User: The target is AF_0758, an uncharacterized protein from Archaeoglobus fulgidus, and the binder is a 92-residue minibinder.

Target sequence: NTMTEDMKRSVMSQSLEQSFKKIQYIIHSVSFGEVPSQAVEIELQGGTLTLDKSDPEFIVAFVNYTETNPSNLPCGRVPNSVPLCINLSTGRLYTACTHTGYNFSACTLNHTIGKIVYRYKDWFLTLEAGSVFSKYSNQDYSKLLYEPRILYNATLSTPGKRFLVMTIPLLDGELSIGGSGRFRFVLNEGNSNVSLISVSNLGQDFNDAYVILRGTENKDAWCRFFERSGDVFNTTLDDTKTSYRRCSNSENAMASIKLSNVHEIIVIFRQVLFST

Starting binder: SDRYEIRVRTNDPLEARLIAFEIQYLAYEMGYEVEIVIEGDEVRIRFRGDPDELEEFLDAIRYIAQRFAKRLAWRLGKPVPEITVTVHTEDS

What is the site like?

Expert: It combines a helical stretch of the target, around Lys21 to Phe32, with strands and loops that include Leu145 to Ser157, Phe163 to Thr167, Glu189 and Glu264 to Arg270. All structures here are computed, and every effect on binding is a judgment from a model's assessment of the interface, not a measurement.

User: What does Q24L/E29L/E39S do to the starting binder?

Expert: Predicted affinity is just as poor, so the start remains the running best. The replacements put leucines in the binder's first helix and remove a charge from its second strand. Neither version is placed reliably on the target, leaving no contacts to interpret.

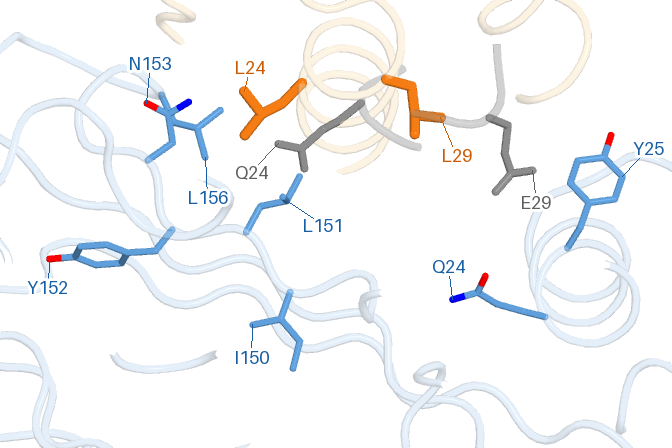
Q24L and E29L are shown with old side chains in gray, new ones in orange and target residues, including Tyr25 and Ile150 to Asn153, in blue. Throughout, dashed lines are the polar contacts of just the one model drawn; some don't hold up in repeat predictions, and the text doesn't count them.

User: And R71L?

Expert: No change in affinity is expected, and the replacement is dropped. Trading a charge for a hydrophobic side chain in the second helix still leaves the binding mode undefined.

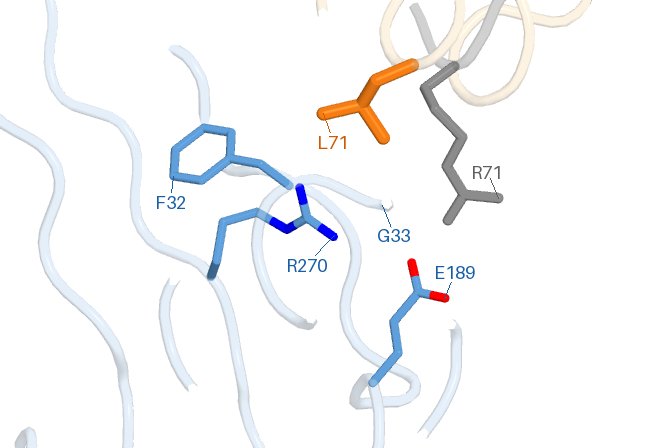
R71L is shown with target Phe32, Gly33, Glu189 and Arg270.

User: What about L14W/F21L/E35T?

Expert: Predicted affinity is far higher, and this becomes the running best. The binder now has a defined position. On its first helix, Trp14 lies against target Leu196, Ile266 and Ile268, while Leu21 nestles among target Arg149 to Leu151 and Val165 to Thr167. Thr35, on the binder's second strand, only grazes target Asn153.

Plausibly the broad indole covers a hydrophobic patch, and leucine fits where phenylalanine is too bulky. Since the three replacements arrive together, none can take the credit alone.

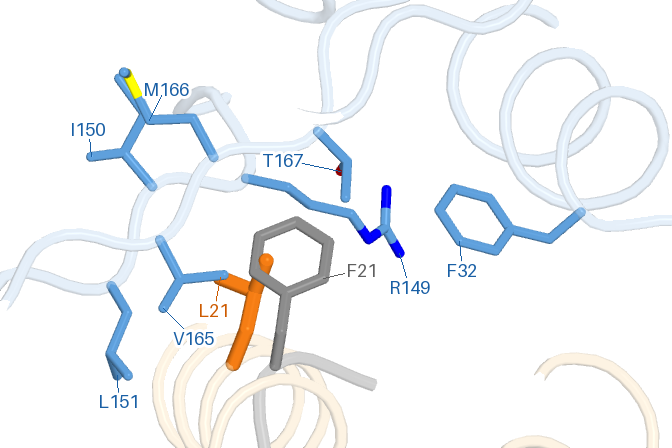
F21L is shown among target Phe32, Arg149 to Leu151 and Val165 to Thr167.

User: How does E15L/T35E/A60M compare with that?

Expert: It is predicted to be harmless but no help, and is not kept. Binder position 35 skims target Asn153 as either threonine or glutamate, suggesting that the threonine matters little. Positions 15 and 60, on the binder's first and second helices, make no consistent target contact before or after.

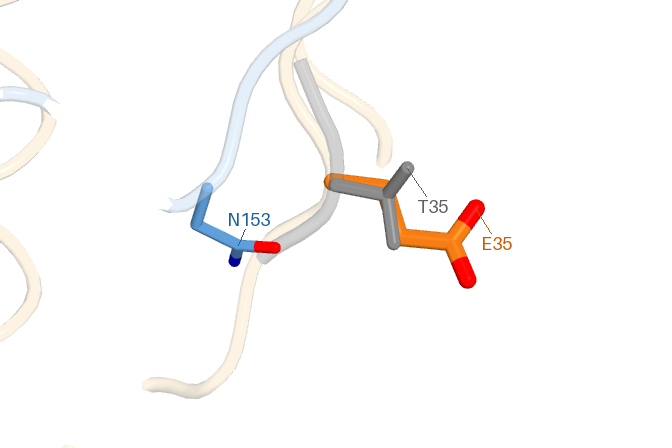
T35E is shown beside target Asn153.

User: What happens with E15A/R75Y/V80T?

Expert: Predicted affinity stays about level, so the running best stands. Arg75, on the binder's second helix, hydrogen bonds to the backbone of target Ser31 and Phe32 and forms a salt bridge with Glu189, but sits near the target's positive Arg270. Tyrosine instead rests against target Val194 and Arg270, so relief from repulsion may offset the lost polar bonds. Binder position 15 and loop position 80 have no lasting contact in either form.

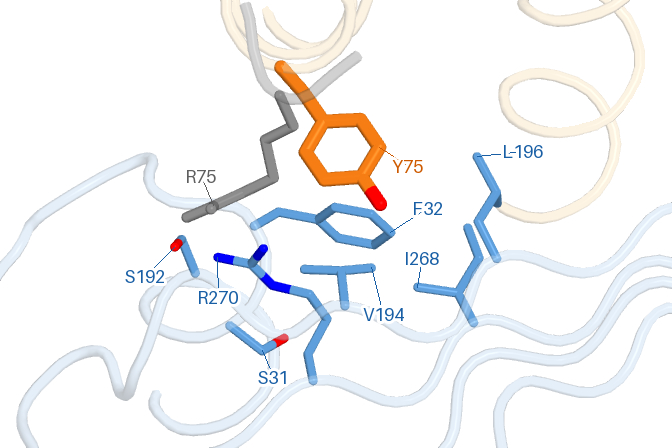
R75Y is shown with target residues including Phe32, Val194 and Arg270.

User: And E15M/K70R?

Expert: This pair is expected to enhance affinity slightly, and it is carried forward. Neither position engages the target steadily before or after, and binder Arg75 stops packing against target Arg270. The contacts don't explain the small gain.

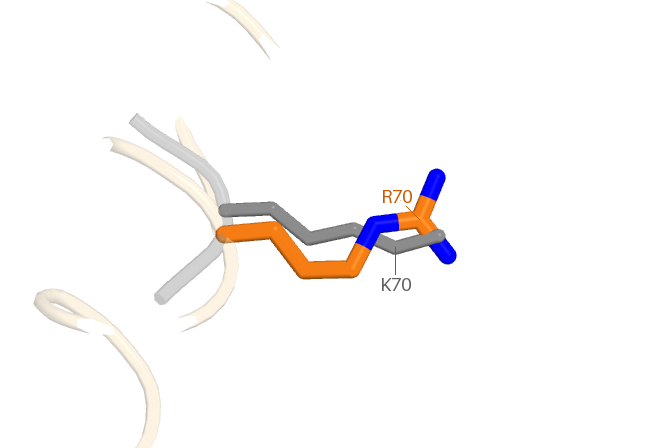
K70R is shown with no target residue near enough to draw.

User: What does R75W/V80T do?

Expert: It leaves predicted affinity about the same and is set aside. In the running best, binder Arg75 pairs with target Glu189 and hydrogen bonds to Ser192. Tryptophan exchanges these for packing against target Phe32 and Arg270, apparently an even trade. Binder position 80 remains uninvolved, and the salt bridge from binder Glu22 to target Arg149 disappears.

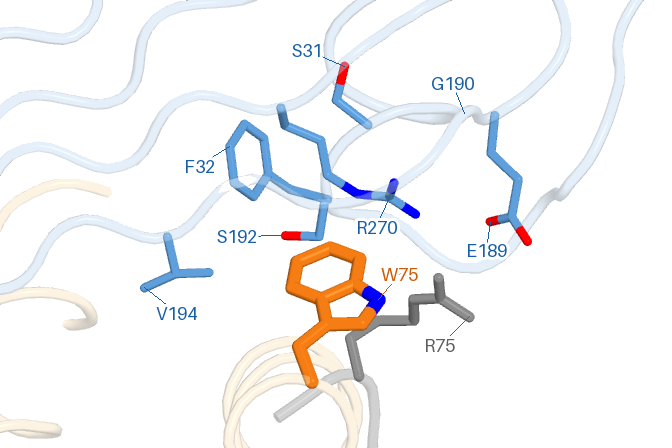
R75W is shown with target residues including Phe32, Glu189, Ser192 and Arg270.

User: How about M15L/R75Y?

Expert: The complex is predicted to be about as stable as before, so neither is kept. Binder Tyr75 gives up the Glu189 salt bridge but hydrogen bonds to the target's Ser31 backbone and Arg270, and touches Phe32, Ser192, Val194 and Ile268. Binder Leu15, like the methionine, has no steady partner. A richer set of contacts at one position need not improve the whole design.

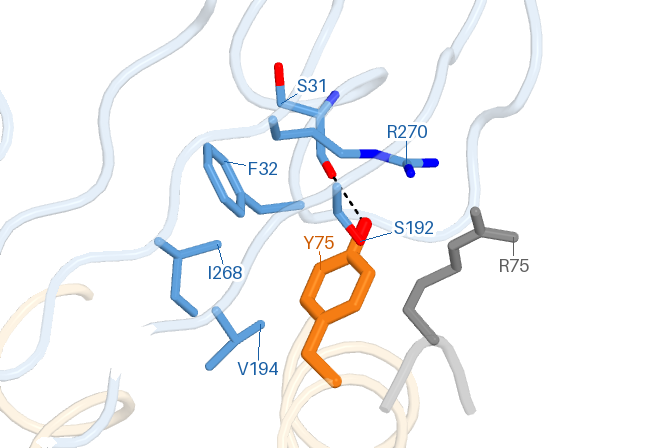
R75Y is shown near target Ser31, Phe32, Ile268 and Arg270, with the old binder laid onto the new pose.

User: And R75Y/V80T?

Expert: This round is predicted to be neutral, and the running best is unchanged. Binder Tyr75 again swaps arginine's polar partners for hydrogen bonds to target Ser31 and Arg270, with packing against Phe32 and Val194. Binder Thr80 adds no contact, while the first helix gains some and loses others.

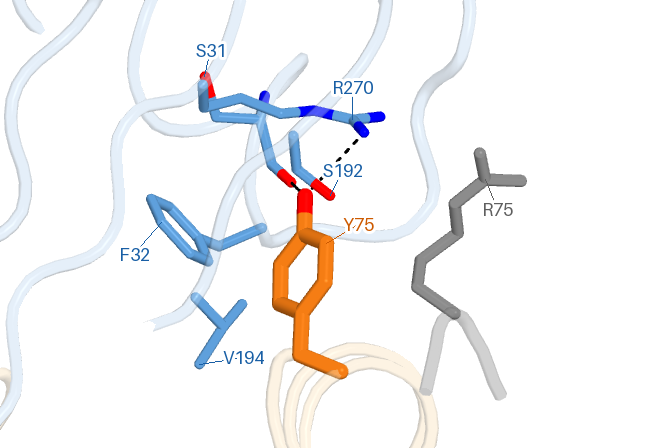
R75Y is shown near target Ser31, Phe32, Val194 and Arg270, with the old binder superimposed on the new pose.

User: What comes of M15L/R70K?

Expert: It is expected to reduce affinity and is discarded. Neither binder position touches the target consistently in either version, so the contacts offer no reason for the drop.

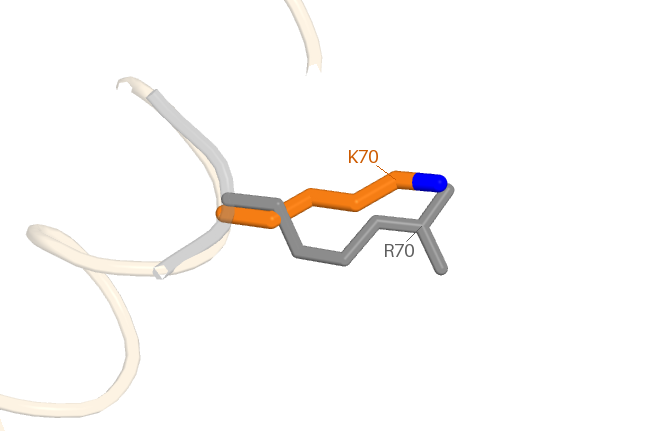
R70K is shown without target residues, as none is close enough.

User: What about R70K/R75Y?

Expert: This combination is predicted to stabilize the complex and becomes the running best. Where binder Arg70 has no steady partner, Lys70 forms a salt bridge with target Glu34. Binder Tyr75 loses arginine's links to target Glu189 and Ser192, but packs against Phe32, Ile268 and Arg270 and hydrogen bonds to Arg270 and the Ser31 backbone. Binder Phe68 also gains contact with target His28 and Gly33.

An uncharged ring with a hydroxyl seems suited to this partly hydrophobic, partly positive patch. Yet both replacements appear in earlier rounds without a gain, so the benefit probably depends on the combination and the surrounding sequence.

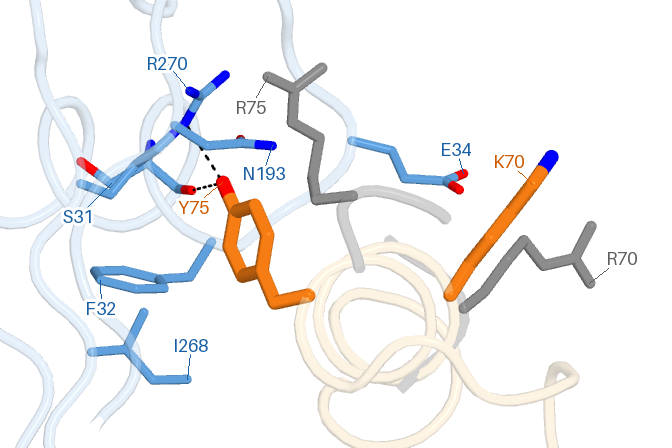
R70K and R75Y are shown near target Ser31, Phe32, Glu34 and Arg270, with the old binder laid onto the new pose.

User: What does R17W do?

Expert: Predicted affinity is lower, so arginine stays. Arg17, on the binder's first helix, lies against target Val165 and Ile266 and forms a salt bridge with Glu264. Tryptophan reaches more of the target, including Leu156, Phe163 and His263, but cannot pair with that charge. Binder Gln24 also loses hydrogen bonds to the backbone of target Ile150 and Asn153. The added packing apparently fails to repay these polar losses.

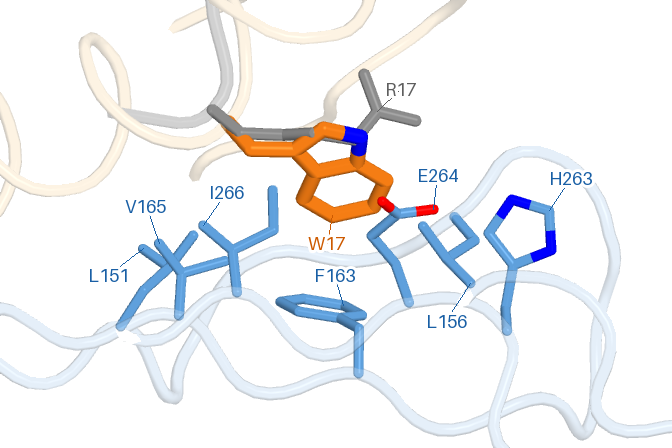
R17W is shown with target residues including Phe163, Val165, Glu264 and Ile266.

User: And M15L/A60M/Y75R?

Expert: It is predicted to be harmful and is not kept. Binder Arg75 regains the salt bridge with target Glu189, but forfeits tyrosine's hydrogen bonds and its packing against Phe32 and Ile268, and puts a positive charge beside Arg270. That is a plausible cause, although the replacements at binder positions 15 and 60, still without steady contacts, cannot be excluded.

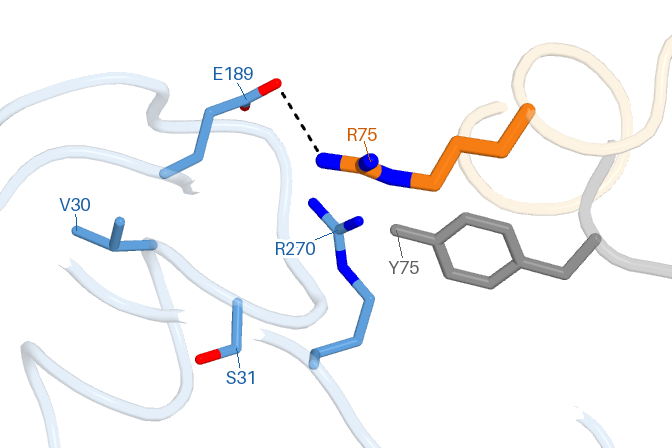
Y75R is shown near target Val30, Ser31, Glu189 and Arg270, with the old binder overlaid on the new pose.

User: How does K70R/Y75R/V80T fare?

Expert: It is predicted to destabilize the complex, so the running best holds. Binder Arg70 lacks lysine's salt bridge with target Glu34, and binder Arg75 again trades tyrosine's contacts for pairing with target Glu189, close to the like-charged Arg270. Binder position 80 stays out of the interface. Either loss could contribute, and this round doesn't separate them.

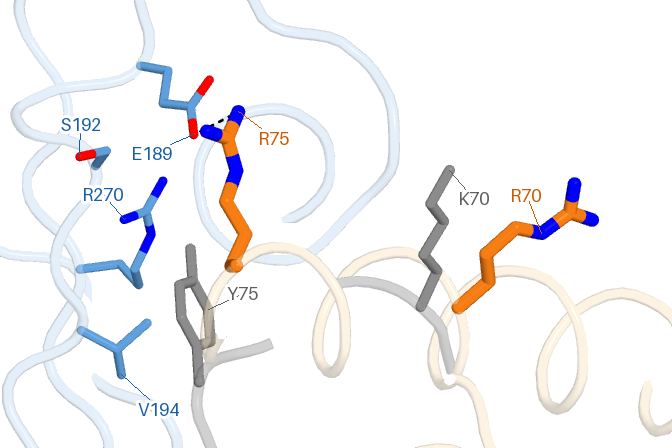
K70R and Y75R are shown with target Glu189, Ser192, Val194 and Arg270, with the old binder laid onto the new pose.

User: Which design is best overall?

Expert: The one from the R70K/R75Y round, with predicted affinity far above the start. It carries L14W/E15M/F21L/E35T/R75Y, and position 70 is back to its original lysine.

Final binder: SDRYEIRVRTNDPWMARLIALEIQYLAYEMGYEVTIVIEGDEVRIRFRGDPDELEEFLDAIRYIAQRFAKRLAWYLGKPVPEITVTVHTEDS

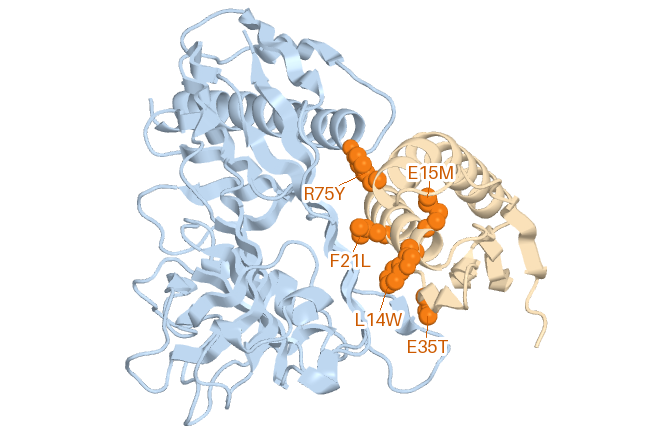
The whole final complex is shown with the target in pale blue, the binder in pale orange and side chains that differ from the start as orange spheres.

User: What does this target want from a binder?

Expert: The predictions favor a hydrophobic face on the binder's first helix: a large aromatic at 14 and leucine at 18 near target Ile266, and leucine at 21 against target Ile150, Leu151 and Val165. Polar partners surround it, with binder Arg17 and Glu29 pairing with target Glu264 and Lys21, and binder Gln24 and Tyr28 hydrogen bonding to the target backbone. On the binder's second strand, Ile36 and Ile38 make backbone hydrogen bonds along target Thr155 to Ser157.

On the second helix, they favor Lys70 for target Glu34 together with Tyr75 by target Phe32 and Arg270, in a binder that also has Met15, whose role is unexplained. They argue against trading binder Arg17 for tryptophan's bulk, or returning to arginine at 75 in this setting. No round with a replacement at binder position 60 or 80 brings a predicted gain.